# Reshaping a minibinder against a DksA/TraR zinc finger protein

The target is the zinc finger DksA/TraR C4-type domain-containing protein from Candidatus Giovannonibacteria.

Target sequence, possibly one domain of the protein: MAWDKYKASLLEEKSKLEKELSSIATKNPERPDEWEVKAPDMNPMVSDQSELADMFEELETQTGLEAQLEERLKHVNGALKRIEEDRFGKCSVCGKSIEEKRLDANPFAETCIKHMAR

Starting minibinder sequence: SNLELKPKQIESLRKIREMIEEVAKKPPEEITPKEVKKLARDIKKMLKELRFSDSEILSVMKMAKGFFSGISEELGDEVQKVINQ

Backbone model:
Amino acid sequence: MAWDKYKASLLEEKSKLEKELSSIATKNPERPDEWEVKAPDMNPMVSDQSELADMFEELETQTGLEAQLEERLKHVNGALKRIEEDRFGKCSVCGKSIEEKRLDANPFAETCIKHMAR
Amino acid sequence: SNLELKPKQIESLRKIREMIEEVAKKPPEEITPKEVKKLARDIKKMLKELRFSDSEILSVMKMAKGFFSGISEELGDEVQKVINQ
Repeated sequence: MAWDKYKASLLEEKSKLEKELSSIATKNPERPDEWEVKAPDMNPMVSDQSELADMFEELETQTGLEAQLEERLKHVNGALKRIEEDRFGKCSVCGKSIEEKRLDANPFAETCIKHMAR
Repeated sequence: SNLELKPKQIESLRKIREMIEEVAKKPPEEITPKEVKKLARDIKKMLKELRFSDSEILSVMKMAKGFFSGISEELGDEVQKVINQ
């Protein structure tokens, strides 16, 4: 079967995710699969508790967003790898083809509808 | 492993803010260099145990330093000493 539409969609999503991650994080040059959140402010000079709370809230939000985007990127890269290794669209439990409507709704699917976890 | 740590990392940032705020509830003249040094060491230890990068640790420690420096130069210097360790 031709997986070209899924591969194209996954590559587009990968590019979007990498752009979003680059806005809030940088790649580790020694481990390019890992991302580090950018410091939001290198030298805060303010001792106001309200501003302290704002700075920590921003860092918490950015850490959560980075984690969410990185997890989605791992799923996208996993699906692209399965296409490269000719394993895409095969149920990991039974080995049968995953339904096209399932892959259309979720190209990350690794199981058929029968073996779907929830 | 790293994915499992992300929720704990976010929670630790909330806890660190609360730890700083708890010390800051005291009148400024009652805040001692010794307790700020202990707080800074506890913060740094928590961040290392949760595998924050050196860059991320420095950022959080500088936020703590900035806050205490606004109270007094002596308290900010105590945080800086822990940063330098």

All structures and outcomes here are computed predictions, untested by experiment.

## Helix 3 and the target's long loop

The first mutant carries p.Ser59Met in binder helix 3, where the serine rests against target Ala39. As far as predicted binding goes, the substitution is neutral, and it is not kept. Methionine also reaches target Met42 and Leu59, but the added hydrophobic contact brings no evident benefit in this design.

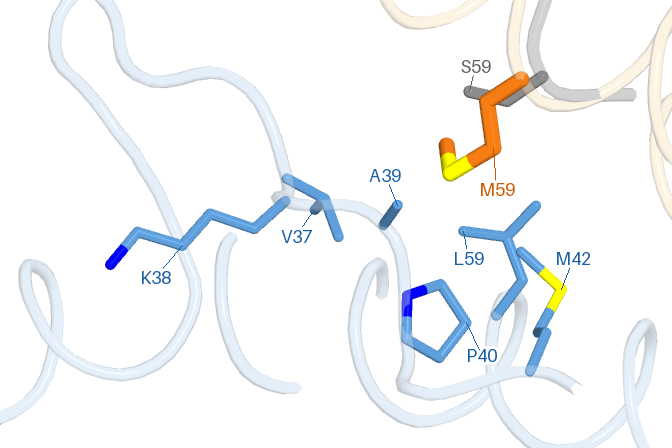
Binder p.Ser59Met, with the old side chain in gray, the new one in orange, and target residues including Ala39, Met42 and Leu59 in blue. Throughout, dashed lines are the polar contacts of just the one model drawn; the text goes by what most predictions agree on, which may be fewer bonds.

The binder is next changed by p.Arg14Asp + p.Phe67Arg. Arg14, in helix 1, makes a salt bridge and a backbone hydrogen bond to target Glu60, while Phe67, in helix 3, lies against target Ser47, Asp48, Gln49 and Leu52. What follows for predicted binding is severe impairment. No reliable bound structure emerges. Aspartate may repel Glu60, and arginine may suit the Leu52 patch poorly, but the effects cannot be separated.

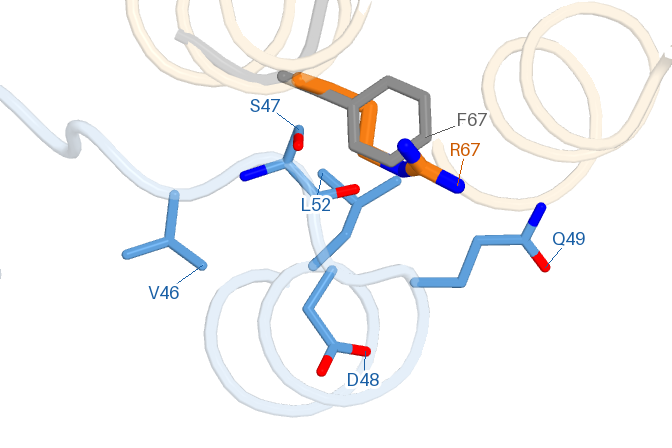
Binder p.Phe67Arg, laid onto the earlier pose beside target Ser47, Asp48, Gln49 and Leu52.

The single substitution p.Phe67Asn removes the same ring from that patch. This mutant should bind far less tightly than the starting design. Its placement is uncertain, but a small polar amide probably cannot replace a large nonpolar side chain against target Leu52.

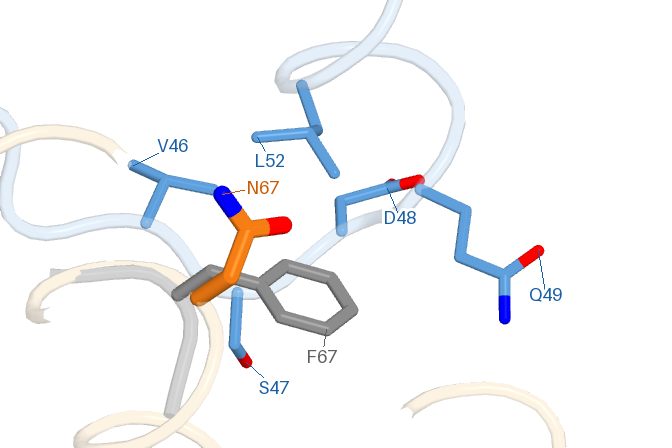
Binder p.Phe67Asn, superimposed on the earlier pose near target Gln49 and Leu52.

Binder Met63, a turn away, touches target Met55 and Phe56. Taken alone, p.Met63Leu may well bind as tightly as the starting design in the prediction, so methionine stays. Leucine keeps both partners and adds target Met42 and Leu59, suggesting that either nonpolar side chain fits this hydrophobic surface.

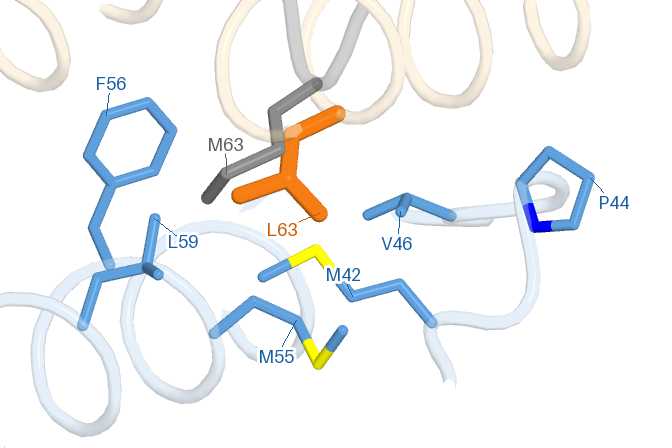
Binder p.Met63Leu among target Met42, Met55, Phe56 and Leu59.

The substitution p.Gly66Gln adds a side chain where helix 3 only grazes the target loop from Pro44 to Ser47. Against the starting design, it likely ties on computed binding and is set aside. Glutamine meets target Met42, Pro44 and Val46, perhaps gaining too little to pay for ordering its flexible chain.

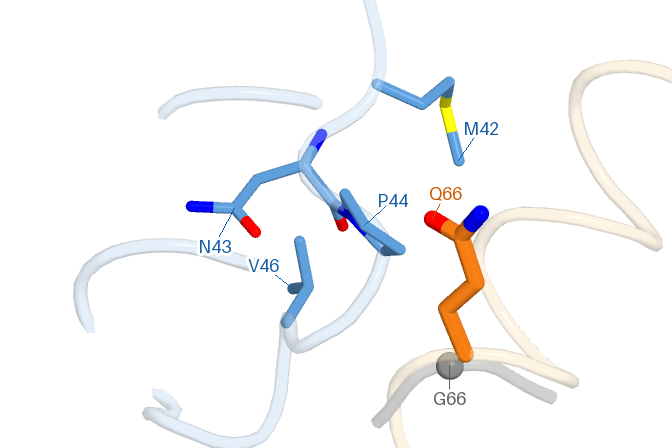
Binder p.Gly66Gln beside target Met42, Pro44 and Val46.

## Helices 1 and 3 across the target surface

In p.Asn2Tyr + p.Phe67Met, the binder gives up a helix 1 asparagine that skims target Glu34, along with the ring beside target Leu52. For predicted binding, the pair is strongly detrimental. The complex cannot be modelled with confidence, so neither substitution can be singled out.

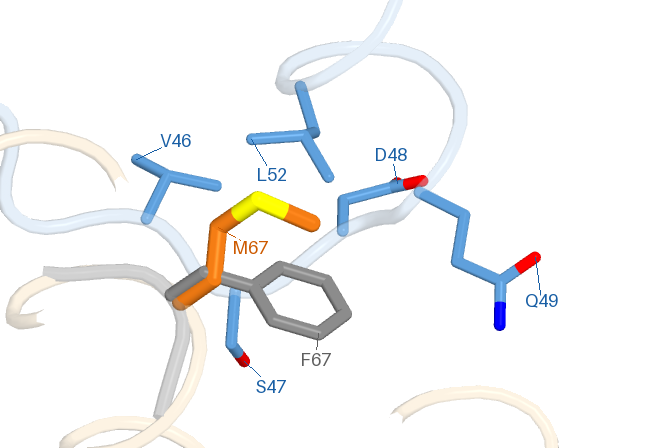
Binder p.Phe67Met, overlaid on the earlier pose with target Ser47, Gln49 and Leu52.

Another mutant combines p.Arg17Leu + p.Glu21Ser + p.Ser53Tyr. In binder helix 1, Arg17 lies on target Ala53 and Phe56, and Glu21 brushes target Gln49, Leu52 and Ala53. Binder Ser53, in a loop, touches target Glu36. The predicted consequence is impaired binding. Without a dependable structure, the cause remains open.

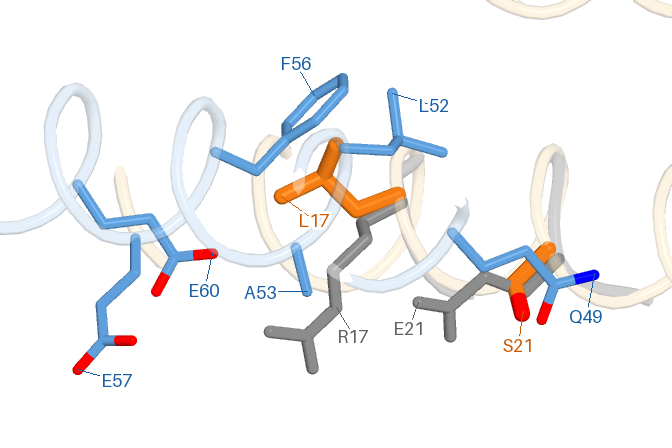
Binder p.Arg17Leu + p.Glu21Ser, laid onto the earlier pose near target Gln49, Ala53 and Phe56.

With p.Lys62Met, helix 3 loses a lysine that hardly reaches target Asn43. This mutant is expected to bind less tightly than the starting design, still the best design so far. It has no trustworthy bound position to explain why, although losing a positive charge near an acidic target surface could contribute.

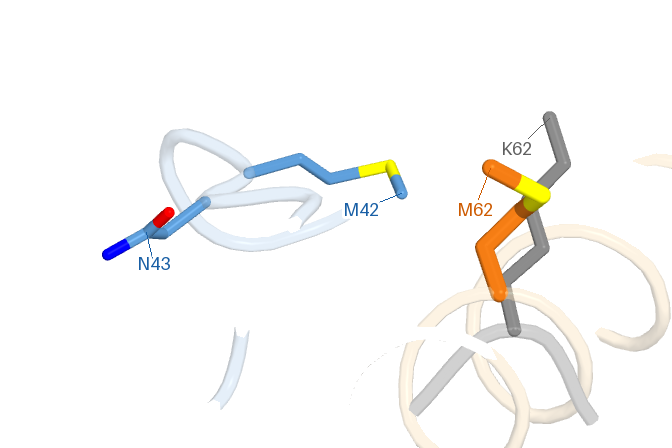
Binder p.Lys62Met with target Met42 and Asn43.

The pair p.Lys6Arg + p.Phe67Met alters both helices. Binder Lys6 forms a salt bridge with target Glu66 and touches target Ala67, while binder Phe67 covers the patch around target Leu52. This mutant may well bind more tightly, by prediction, and both substitutions are carried forward. Arg6 keeps the lysine's contacts, adds target Thr63 and hydrogen bonds to the backbone of target Trp35. Met67 retains target Asp48, Gln49 and Leu52, and binder Glu21 settles against Gln49. Arginine's broad guanidinium group can serve several partners at once, a plausible advantage that this pair does not isolate.

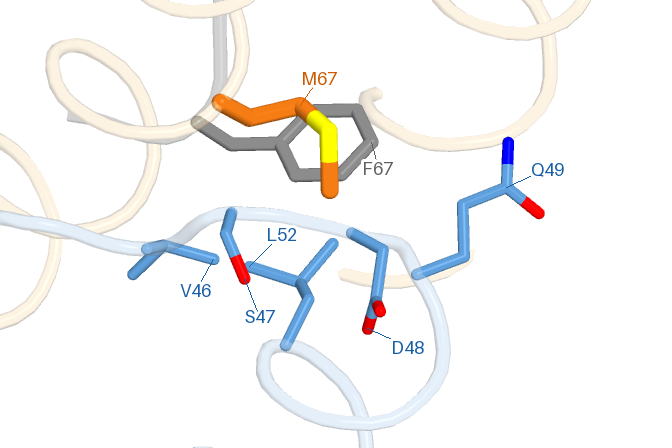
Binder p.Phe67Met against target Asp48, Gln49 and Leu52.

Near the start of helix 3, p.Glu56Phe replaces a glutamate that leans on target Val37. Against the best design so far, it likely wins on modelled binding and is kept. The ring touches target Val37, Ala39 and Leu59, nonpolar residues that probably prefer it to a carboxylate. Elsewhere, binder Met67 gains target Ser47, while binder Glu21 and Ser53 ease off target Gln49 and Glu36.

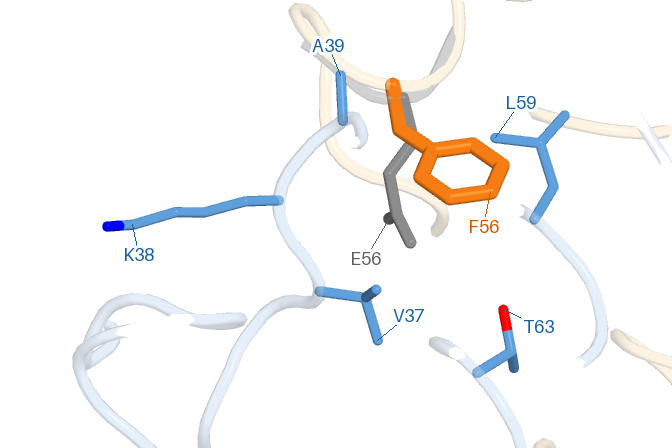
Binder p.Glu56Phe beside target Val37, Ala39 and Leu59.

The reversion p.Met67Phe restores the ring where methionine now touches target Ser47, Asp48, Gln49 and Leu52. As far as predicted binding goes, it is neutral, and Met67 stays. Phenylalanine loses Asp48 but makes a backbone hydrogen bond with target Val46. Either large nonpolar residue seems adequate, which points to binder Arg6 as the likelier source of the earlier paired gain.

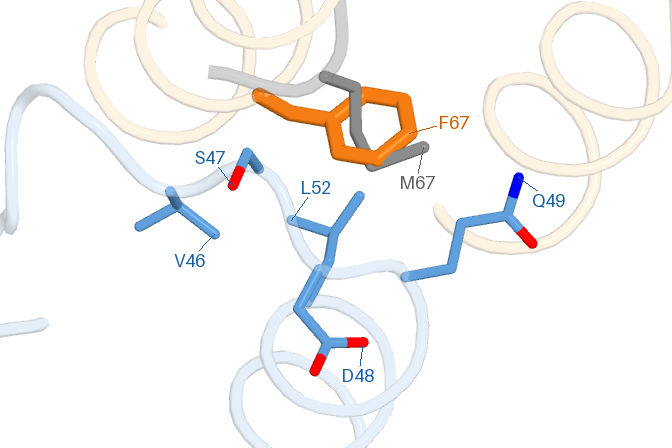
Binder p.Met67Phe with target Val46, Ser47, Gln49 and Leu52.

## The edge of helix 1

The binder is changed by p.Gln9Tyr, at a position in faint contact with target Thr63. What follows is a predicted loss of binding. Tyrosine engages Thr63 no more closely, and contacts shift elsewhere: helix 1 gains some, but binder Met63 leaves target Phe56 and Leu59. The bulky ring may disturb central packing from a distance.

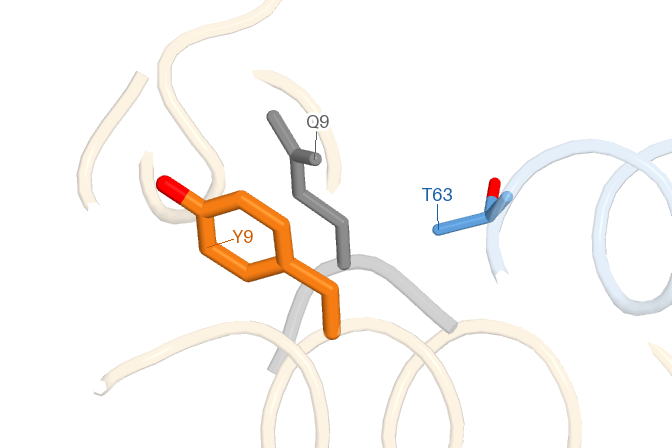
Binder p.Gln9Tyr next to target Thr63.

The substitution p.Glu21Arg reverses a charge at the fringe of target Gln49 and Leu52. The mutant should bind about as well as the best design so far, and is not adopted. Arginine only skims target Gln49 and Ala53, probably remaining too exposed to matter. A new salt bridge between binder Arg17 and target Glu57 brings no net gain.

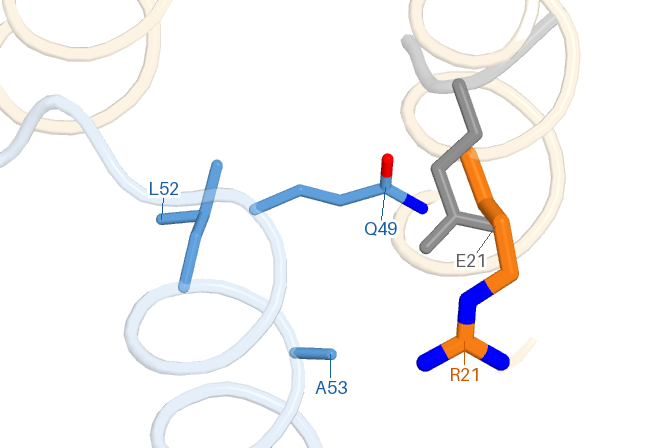
Binder p.Glu21Arg near target Gln49, Leu52 and Ala53.

## The hydrophobic centre and its rim

Now p.Ser59Met returns, in a design where the serine only brushes target Ala39 and Pro44. Taken alone, it may well tighten predicted binding, and it is carried forward. Methionine lies against target Ala39, Met42 and Pro44, whereas earlier it reached Leu59 instead of Pro44. With binder Phe56 now beside target Leu59, methionine may be better placed to support the loop. A substitution's value can depend on its neighbours.

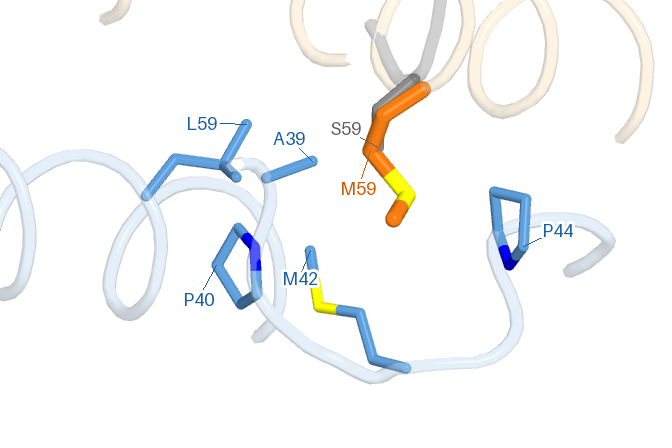
Binder p.Ser59Met alongside target Ala39, Met42 and Pro44.

In p.Met63Arg, the replaced methionine sits among target Pro44, Leu52, Met55, Phe56 and Leu59. Against the best design so far, the mutant likely loses on computed binding. Arginine holds only Pro44 and Met55, and binder Met59 parts from target Met42. A charged group is probably costly to bury in such a nonpolar site.

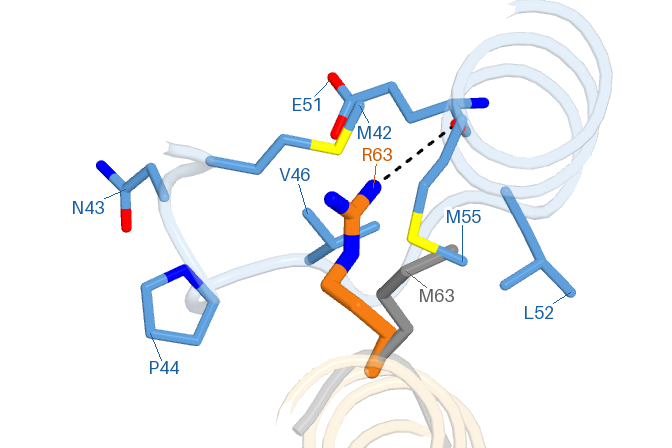
Binder p.Met63Arg among target Pro44, Leu52 and Met55.

At the far end of helix 1, p.Lys25Tyr replaces a lysine that scarcely meets target Gln49. For predicted binding, the change is neutral, and it is dropped. Tyrosine rests on Gln49, but binder Met67 loses that partner and binder Ile20 loses target Leu52, so the contacts may simply trade off.

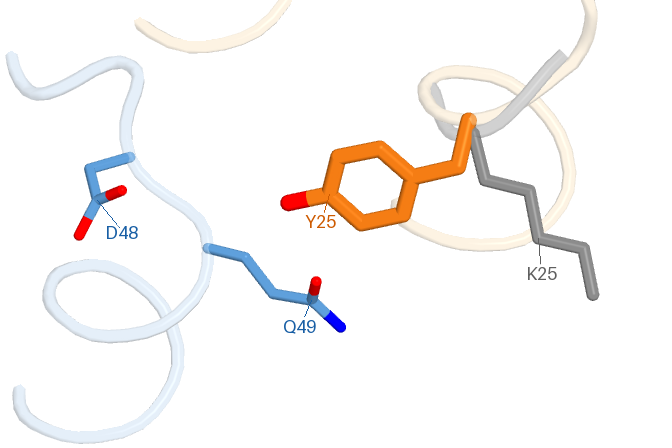
Binder p.Lys25Tyr beside target Asp48 and Gln49.

The binder is then changed by p.Arg14Tyr + p.Phe56Ile + p.Met63Leu. Arg14 has its salt bridge to target Glu60, binder Phe56 touches target Val37, Lys38 and Leu59, and Met63 occupies the hydrophobic centre. What follows for predicted binding is enhancement, and all three are kept. Tyr14 has a backbone hydrogen bond to Glu60, Ile56 lies along target Val37, Lys38 and Ala39, and Leu63 meets target Pro44, Leu52, Met55 and Phe56. Binder Ser53 and Ser55 gain hydrogen bonds to the target backbone at Val37 and Ala39. A closer fit along that stretch may outweigh the lost salt bridge, though no single substitution can take the credit.

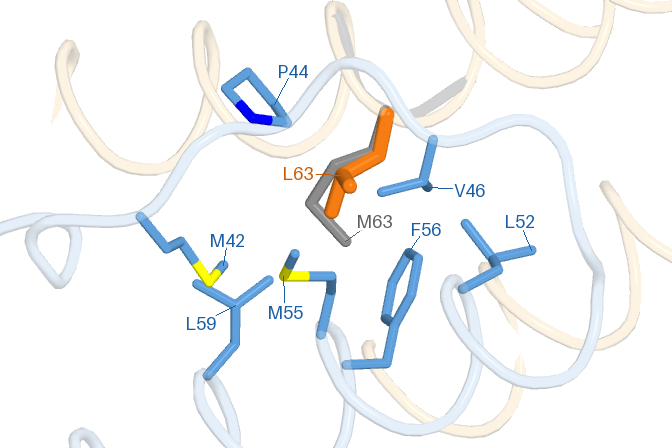
Binder p.Met63Leu with target Pro44, Leu52, Met55 and Phe56.

The substitution p.Leu13Val shortens a helix 1 side chain lying against target Phe56, Leu59 and Glu60. This mutant is expected to bind far less tightly than the best design so far. Valine keeps the same partners, but the hydrogen bonds from binder Tyr14 and Ser55 disappear, as does the contact of binder Arg6 with target Val37. Valine's shorter reach and lower helix propensity may unsettle the wider interface.

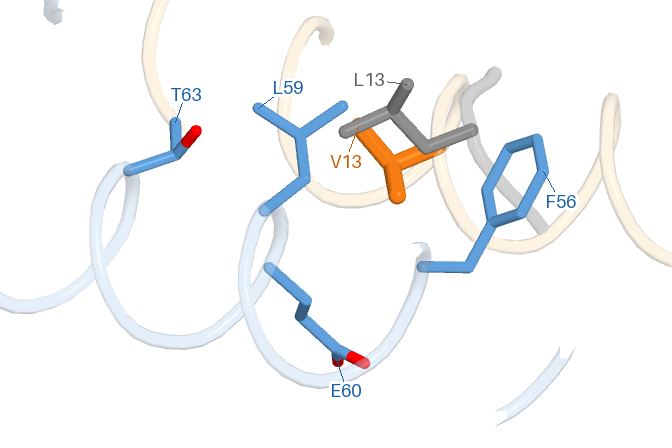
Binder p.Leu13Val against target Phe56, Leu59 and Glu60.

## The whole interface

The best design overall carries p.Lys6Arg + p.Arg14Tyr + p.Glu56Ile + p.Ser59Met + p.Met63Leu + p.Phe67Met. It is predicted to bind far better than the start, with a confidently modelled interface.

Its sequence is: SNLELRPKQIESLYKIREMIEEVAKKPPEEITPKEVKKLARDIKKMLKELRFSDSIILMVMKLAKGMFSGISEELGDEVQKVINQ

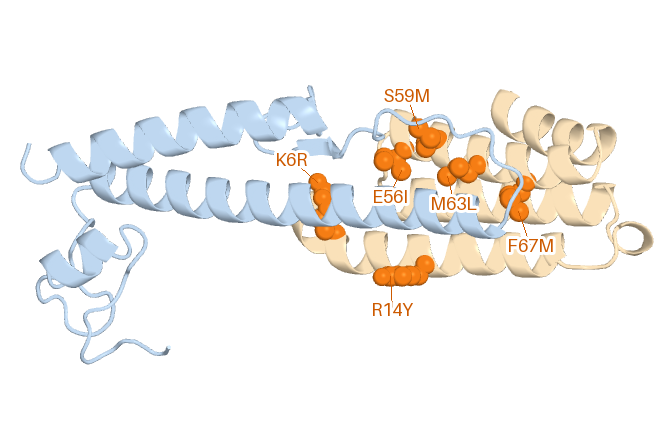
The final complex, with the target in pale blue, the binder in pale orange and side chains that differ from the start as orange spheres.

The predictions favor a nonpolar centre, with binder Leu13, Ile16, Ile20, Val60 and leucine or methionine at 63 gathered around target Phe56. Along the target's strand and long loop, they favor a hydrophobic residue at binder position 56, methionine at 59 in that setting, and methionine or phenylalanine at 67. Polar contacts flank this surface: binder Arg6 pairs with target Glu66 and Glu70 and reaches the Trp35 backbone, while binder Ser53 and Ser55 also bond to target backbone. The salt bridge at binder position 14 appears dispensable.

On the binder, the predictions argue against shortening Leu13, placing arginine at 63 or a polar residue at 67, and introducing tyrosine at 9 or methionine at 62. The substitutions tried at rim positions 21, 25 and 66 make little difference to predicted binding.